# Design review: a nanobody against a Bet_v_1 domain-containing protein

The target is a Bet_v_1 domain-containing protein from Pentapetalae.

Target sequence: MALRVETEVELKSPPEKIYNLFKKEAYLIPAASPTNLQTVEVHEGDWETHGSVKLWKYTLEGNAETFKERIELDDENLKVTLVGLDGDVFKFYKSYKIIIHYVPKGEGTLAKVALEYEKLSEHVPDPIYKYLALVVTLTKDKDAHLAKA

Starting nanobody, numbered sequentially rather than by an antibody scheme: QVQLQESGGGLVQAGDSLRLSCAASGRTDGIEHMGWFRQAPGKEREFVAGIMLGLGFTHYADFVKGRFTISRDNVKNTVYLQMNSLKPEDTAVYYCAAGDNSDGVTFSTDYYYWGQGTQVTVSS

Predicted starting complex, target first:
Amino acid sequence: MALRVETEVELKSPPEKIYNLFKKEAYLIPAASPTNLQTVEVHEGDWETHGSVKLWKYTLEGNAETFKERIELDDENLKVTLVGLDGDVFKFYKSYKIIIHYVPKGEGTLAKVALEYEKLSEHVPDPIYKYLALVVTLTKDKDAHLAKA
Amino acid sequence: QVQLQESGGGLVQAGDSLRLSCAASGRTDGIEHMGWFRQAPGKEREFVAGIMLGLGFTHYADFVKGRFTISRDNVKNTVYLQMNSLKPEDTAVYYCAAGDNSDGVTFSTDYYYWGQGTQVTVSS
């Protein structure tokens, strides 16, 4: 059964600016959130192209994890989808993707953050709120990084 | 202990909207999440939507497809289900539920307290 968890985060940066950080300059994101993200590497394509594949190395509750994703870009709506291909989340899920929709709000952004997923089974632990909280933290750290520039 | 009271059900036509409310009373200090389930005749009770009260994270079953929105008024200890673009398939008794642990929010066994249910009927 497919499930969706979501939340909203208020950001100070304009939506185009924060979207373009993710679309064009993902290599800067580890520096924005060094406690949580160690590296990001392009495995197919490049840093800017829809359908490119990247490998993320991150820390969750003191444990090193990886996540491999194919990016889907919607420039018209300023929406990023990371379609999970491999990684530690698949210990719990048979499908997993991260969706961030950057919506204008005043001079800043309302980021609509969602995870769409399917559990391996009802008996497997489900840490989905830990992953959502991590994505929220990373989103806030990206916004704070842009404020320094 | 905890008492849940649903309201807002009724008979509507396809395409209409309804807003369900669930007021929680009693010893609510241990409640960590609330949700909505539904049960059509001859079918099992199924998850519709849930909300984690501390962080405000919301969950939806796939069949919702953006048509329903769960929300909370923390001051009133009330949870709402805004149901838009209703279909005959949405006809069911809708139950409010509440739980006091963090094992998850999508199974009926994650919830300890249940309301009596409110009937929603959507005619074609």
């Amino acid at each position: 059964m497919a499930l969706r968890v979501e939340t909203e985060v208020e950001l100070k940066s304009p939506p185009e600016k924060i979207y373009n950080l993710f679309k064009k300059e993902a290599y800067l994101i580890p520096a924005a959130s060094p406690t949580n993200l160690q590296t990001v590497e392009v495995h197919e394509g490049d840093w800017e192209t829809h359908g490119s594949v990247k490998l993320w190395k991150y820390t969750l509750e003191g444990n090193a994890e990886t996540f491999k994703e194919r990016i889907e870009l919607d420039d018209e709506n300023l929406k990023v989808t990371l379609v999970g291909l491999d990684g530690d989340v698949f210990k719990f899920y048979k499908s997993y993707k991260i969706i961030i929709h950057y919506v204008p709000k005043g001079e800043g952004t309302l980021a609509k953050v969602a995870l769409e997923y399917e559990k391996l089974s009802e008996h497997v632990p489900d840490p989905i709120y830990k992953y959502l909280a991590l994505v929220v933290t990373l989103t806030k750290d990206k916004d704070a990084h842009l404020a320094k520039a | 202990q905890v008492q849940l009271q649903e309201s807002g059900g009724g008979l509507v036509q396809a395409g209409d909207s309804l807003r369900l409310s669930c007021a929680a009373s009693g010893r609510t200090d241990g409640i960590e999440h609330m949700g909505w389930f539904r049960q059509a005749p001859g079918k099992e009770r199924e998850f519709v939507a849930g909300i984690m009260l501390g962080l405000g994270f919301t969950h939806y079953a796939d069949f919702v497809k953006g048509r329903f929105t769960i929300s909370r008024d923390n001051v009133k200890n009330t949870v709402y289900l805004q149901m838009n673009s209703l279909k005959p398939e949405d006809t069911a008794v809708y139950y409010c539920a509440a739980g006091d642990n963090s094992d998850g929010v999508t199974f009926s066994t994650d919830y300890y307290y249940w309301g009596q249910g409110t009937q929603v009927t959507v005619s074609s």

All structures and outcomes here are computed predictions, and none is a measurement.

## 1. M52V

The first mutant carries M52V in CDR2 and ranks worse than the starting design, which remains the baseline. The binder's Met52 rests against Tyr129, on a helix of the target. With valine, the complex cannot be modelled with confidence, so there are no new contacts to compare. A short, branched side chain may be unable to meet the tyrosine ring as flexible methionine does.

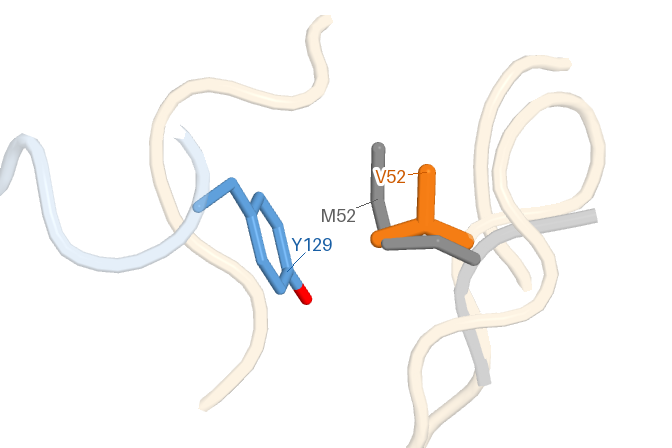
M52V beside target Tyr129, with the old side chain in gray, the new one in orange and the target in blue. Each close-up shows one of several predicted models, with close polar atoms joined by dashes; the text follows the consensus of the predictions, so the two can differ.

## 2. T58K

With T58K, also in CDR2, the modelled interface improves, and this mutant becomes the baseline. Thr58 pairs backbone to backbone with Glu6, on a target strand, and also hydrogen-bonds to that backbone through its side chain. Lys58 keeps only the main-chain pairing, so the hydroxyl appears dispensable. A positive charge may suit the neighborhood of a glutamate, but no salt bridge appears, and the contacts leave the gain unexplained.

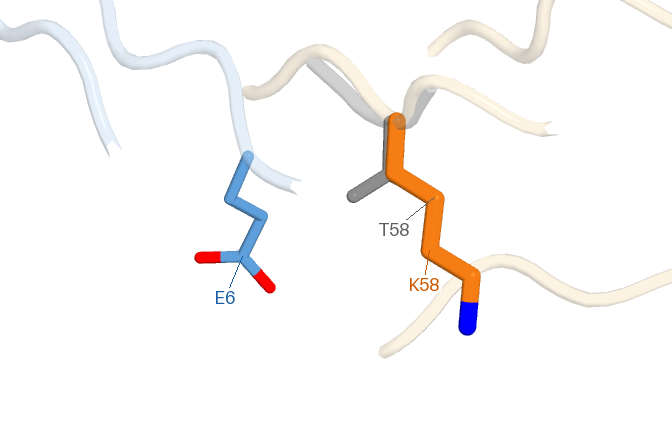
T58K with target Glu6.

## 3. F57S

The CDR2 replacement F57S comes out far behind in the prediction and is dropped. The binder's Phe57 lies against Thr7 on the target strand and Tyr129, Leu132 and Ala133 on the helix. The serine mutant has no reliable placement on the target. The likely reason is that a small polar side chain cannot cover the largely hydrophobic surface that the ring spans.

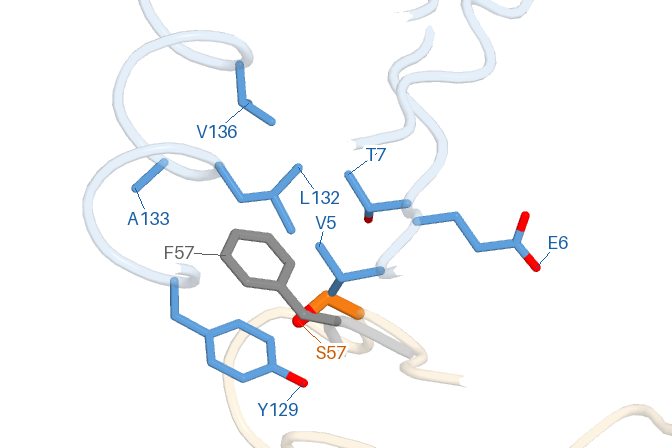
F57S among target residues including Thr7, Tyr129, Leu132 and Ala133.

## 4. T106V

T106V, in CDR3, leaves the ranking essentially unchanged, so the baseline keeps threonine. Thr106 sits against target Leu3. Valine, similar in shape but with a methyl in place of the hydroxyl, holds that contact and also reaches target Met1. The added nonpolar contact, at the very end of the target chain, brings no evident benefit.

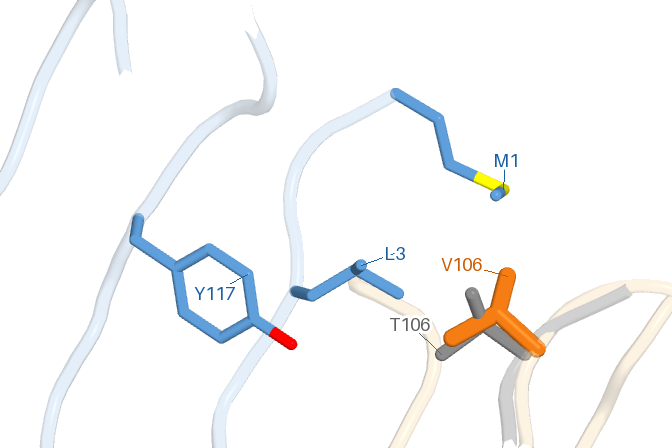
T106V with target Met1, Leu3 and Tyr117.

## 5. F107T

The predicted effect of F107T, in CDR3, is large and positive, and the replacement joins the baseline. Phe107 presses against target Lys119 and Glu122, whereas Thr107 only grazes Lys119. The design therefore improves while this position gives up contact. Plausibly, a bulky hydrophobic ring is a poor neighbor for charged side chains that favor water, and a smaller polar residue lets the loop settle more comfortably.

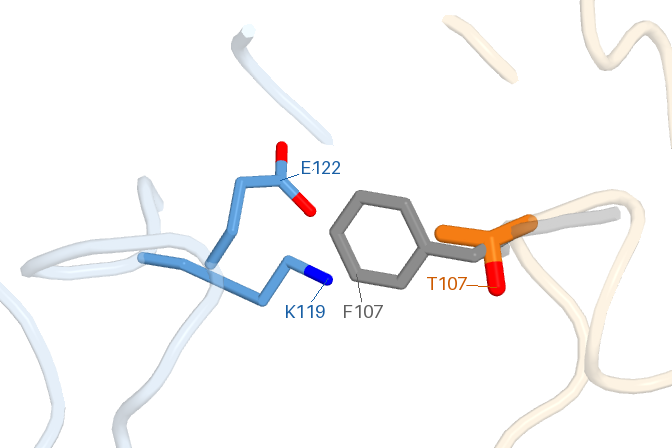
F107T with target Lys119 and Glu122.

## 6. M52H

M52H, in CDR2, ranks better and is carried forward. Histidine lies against target Tyr129 just as methionine does, so the gain involves no new partner. Its flat, polar ring may fit the tyrosine better than a flexible chain. That reading agrees with the poorer result for valine, which has neither a ring nor methionine's reach.

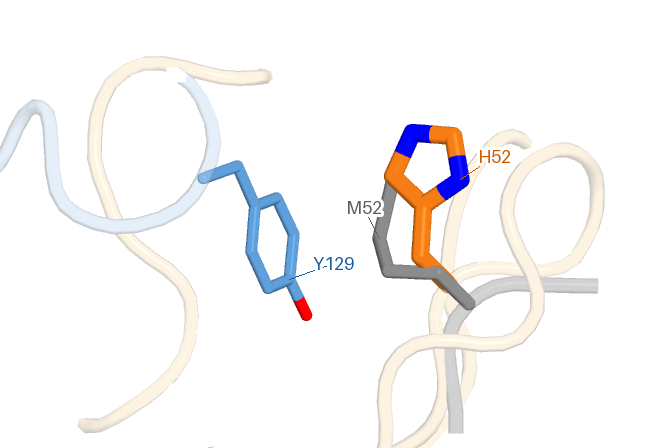
M52H next to target Tyr129.

## 7. T106S

The CDR3 mutant T106S finishes about level with the baseline and is not adopted. In the current baseline, Thr106 touches target Leu3 and also hydrogen-bonds to target Lys119. Serine retains the hydroxyl and preserves both interactions, which suggests that threonine's methyl group contributes little here.

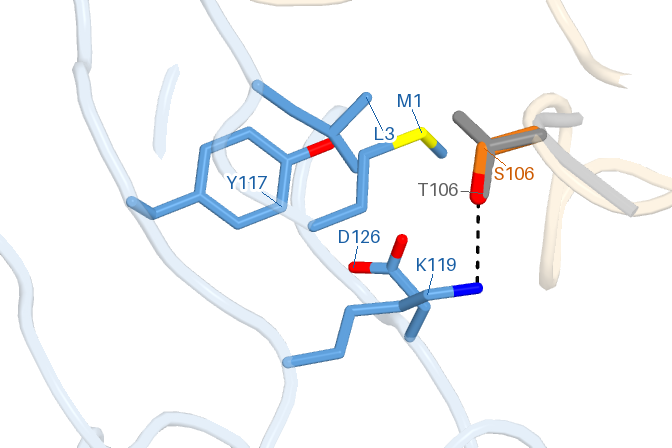
T106S with target residues including Leu3 and Lys119.

## 8. F57L

With F57L in CDR2, the modelled interface deteriorates sharply, and phenylalanine stays. Leucine still meets target Thr7, Tyr129 and Leu132, but loses Ala133. Hydrophobic character alone thus seems insufficient. The longer, flatter aromatic ring probably fills the space between strand and helix in a way that leucine cannot.

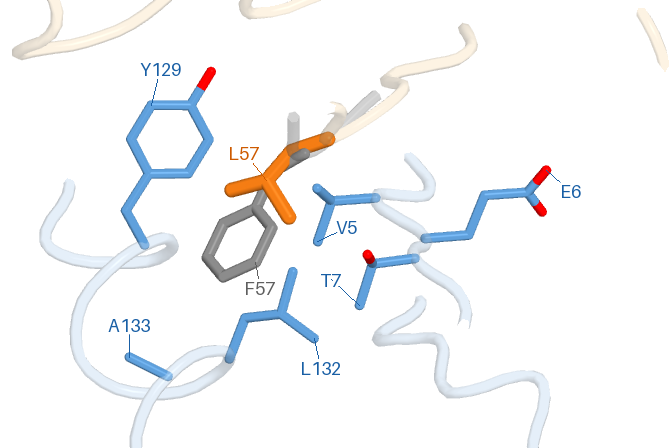
F57L with target residues including Thr7, Tyr129, Leu132 and Ala133.

## 9. H52S+D103L

H52S+D103L combines replacements in CDR2 and CDR3 and ranks worse, so neither is kept. Ser52 still contacts target Tyr129. Asp103 only brushes target Asp126, while Leu103 forms a main-chain hydrogen bond with it.

The contacts alone do not explain the decline, since a bond is gained and a pairing of like charges is removed. Serine may offer the tyrosine too little surface, or leucine may sit badly in polar surroundings, but this mutant cannot separate the two.

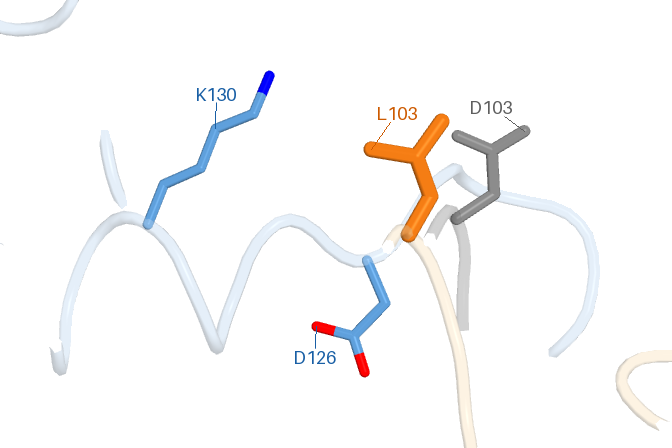
D103L with target Asp126 and Lys130.

## 10. S102N

S102N, in CDR3, has a roughly neutral predicted effect, and the baseline stands. Ser102 has no stable contact with the target, and Asn102 makes only a glancing one with Tyr129. Elsewhere, binder Gly104 gains a backbone hydrogen bond with target Asp126, while binder His59 loses its packing against target Tyr117. These shifts may offset each other, or each may matter little.

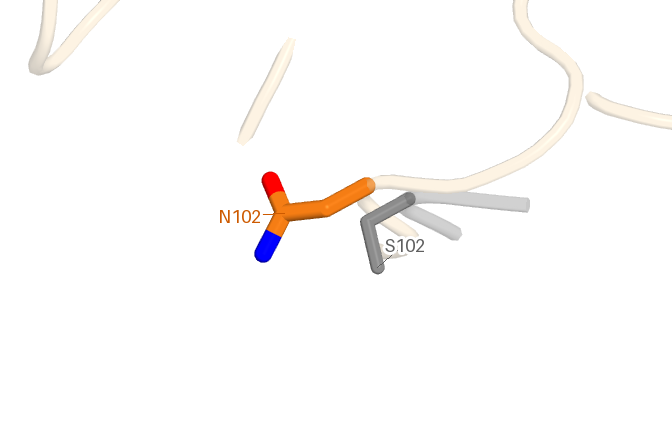
S102N, with no target residue close enough to be drawn.

## 11. D29F

The CDR1 replacement D29F ranks about the same and is left out. Neither aspartate nor phenylalanine engages the target consistently from this position. Even a drastic change, from a small acid to a large aromatic, seems to count for little when the residue has no partner.

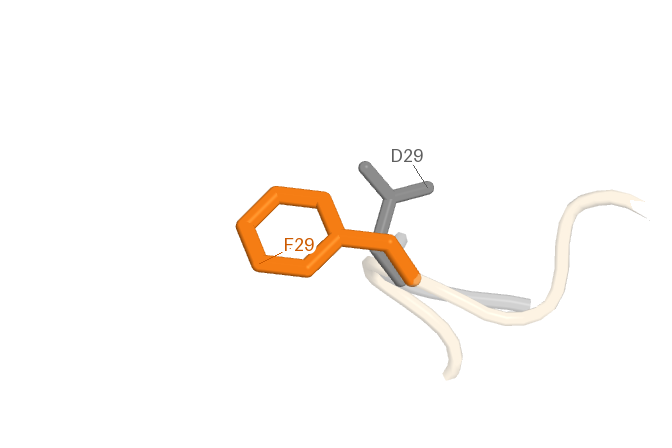
D29F, with no target residue near enough to show.

## 12. F57T

F57T, in CDR2, ranks far worse, leaving the baseline as it is. Threonine keeps the contact with target Tyr129 but gives up those that phenylalanine makes with Thr7, Leu132 and Ala133. The side chain no longer links the target's strand to its helix, which supports the inference that this site needs a large nonpolar surface.

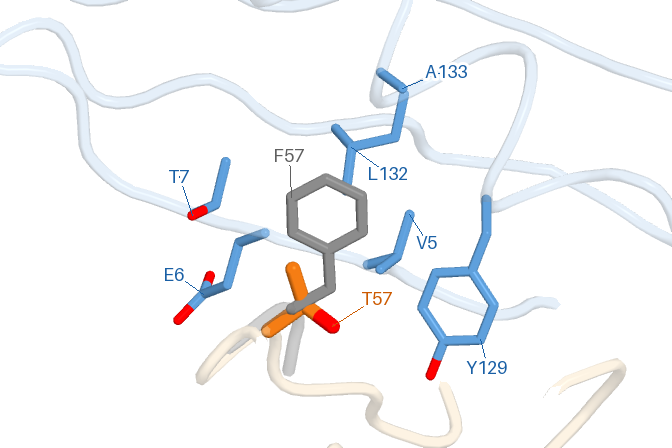
F57T amid target residues including Thr7, Tyr129, Leu132 and Ala133.

## 13. K58L+V105P

K58L+V105P, spanning CDR2 and CDR3, comes out ahead in the prediction, and both replacements enter the baseline. Leu58 maintains the backbone pairing with target Glu6, and Pro105 lies against target Tyr129 as valine does. Binder His59 loses its packing against target Tyr117, so the contacts offer no clear reason for the gain.

Proline may hold CDR3 in a useful shape, or leucine may suit the paired strand, but neither can be credited alone. The result does suggest that a positive charge at binder position 58 is not essential.

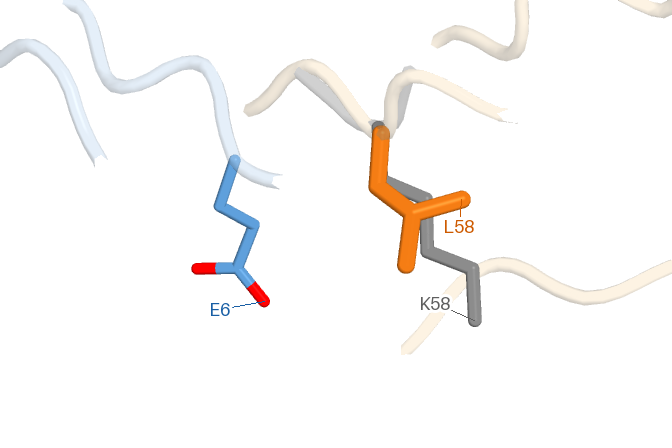
K58L with target Glu6.

## 14. F57P+G104D

For F57P+G104D, in CDR2 and CDR3 respectively, the predicted effect is strongly negative, and both are discarded. Pro57 retains target Tyr129 and Leu132 but loses Thr7 and Ala133. In this baseline, Gly104 has a main-chain hydrogen bond with target Asp126. Asp104 exchanges it for a salt bridge with target Lys119, while placing its negative charge close to that of Asp126.

Losing the phenylalanine could account for the decline, given the earlier mutants at that position. Charge repulsion and the lost backbone bond may add to it, although their share cannot be isolated.

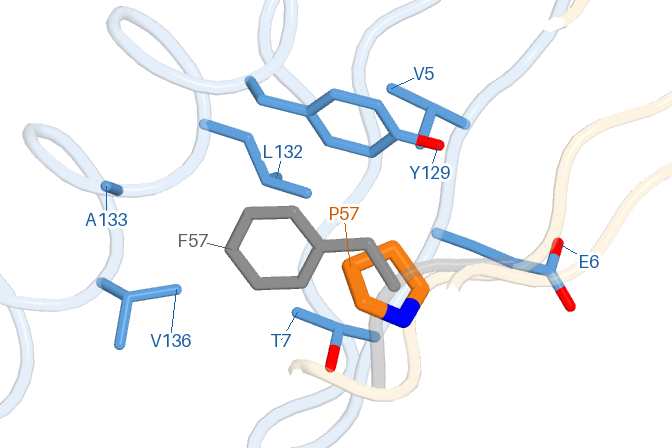
F57P with target residues including Thr7, Tyr129, Leu132 and Ala133.

## 15. F57E

The CDR2 mutant F57E falls far behind the baseline in the prediction and is not retained. Phe57 spans target Thr7, Tyr129, Leu132 and Ala133, whereas glutamate yields no dependable model of the complex. Placing a carboxylate on this mostly nonpolar patch would probably strip it of water without supplying a compensating charge.

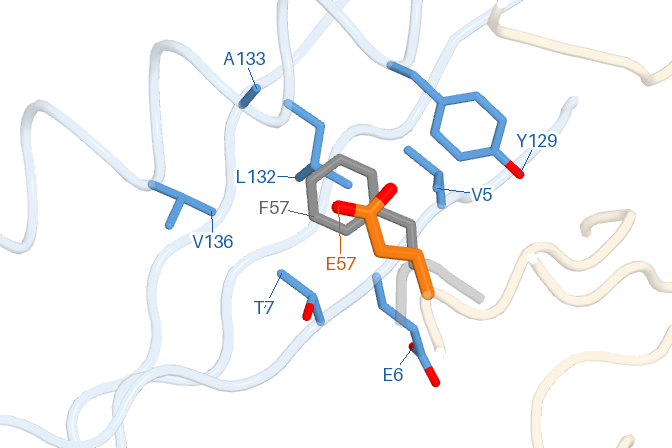
F57E near target residues including Thr7, Tyr129, Leu132 and Ala133.

## The final design and what the target favors

The best design is mutant 13, which differs from the starting nanobody by M52H+T58L+V105P+F107T. It ranks far better than the start, and its interface is predicted with confidence.

Final sequence: QVQLQESGGGLVQAGDSLRLSCAASGRTDGIEHMGWFRQAPGKEREFVAGIHLGLGFLHYADFVKGRFTISRDNVKNTVYLQMNSLKPEDTAVYYCAAGDNSDGPTTSTDYYYWGQGTQVTVSS

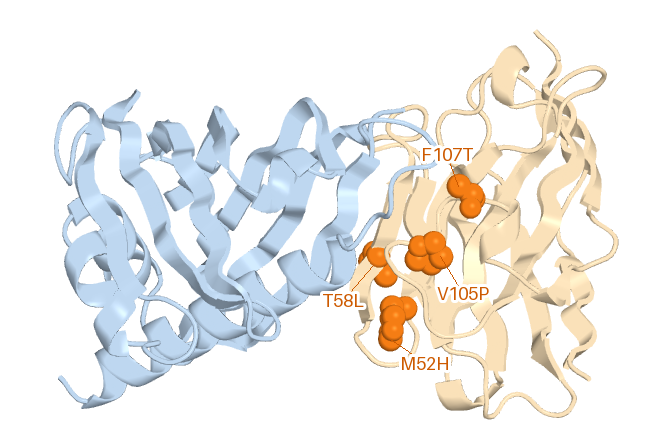
The whole final complex, with the target in pale blue, the binder in pale orange and the side chains that differ from the start as orange spheres.

The predictions favor, above all, phenylalanine at binder position 57, bridging target Thr7 and the helix face of Tyr129, Leu132 and Ala133. Around target Tyr129, they favor histidine at binder position 52 over methionine or valine. Binder Pro105 meets the same tyrosine, though it is supported only in combination with Leu58. Binder His59, never varied, contacts target Val5 and Tyr129 and hydrogen-bonds to Tyr117 and Tyr129.

Along the start of the target chain, the modelled interface relies on backbone pairing: binder Leu58 with target Glu6, Tyr60 with Arg4, and Asp62 with Ala2. Position 58 keeps its pairing with threonine, lysine or leucine. Binder Phe47 and Thr106 cover target Leu3, and serine or valine serves about as well at 106.

Toward the target's charged residues, the predictions favor a small polar side chain at binder position 107. In the final model, binder Thr106 hydrogen-bonds to target Lys119, Gly104 pairs with the Asp126 backbone, and Asp103 rests on Pro127 while forming a salt bridge with Lys130. Asp103 and Gly104 are reasonable to keep, although neither is tested alone.

The predictions argue against a smaller, polar or charged side chain at binder position 57, valine at 52, and a bulky hydrophobic ring at 107 facing target Lys119 and Glu122.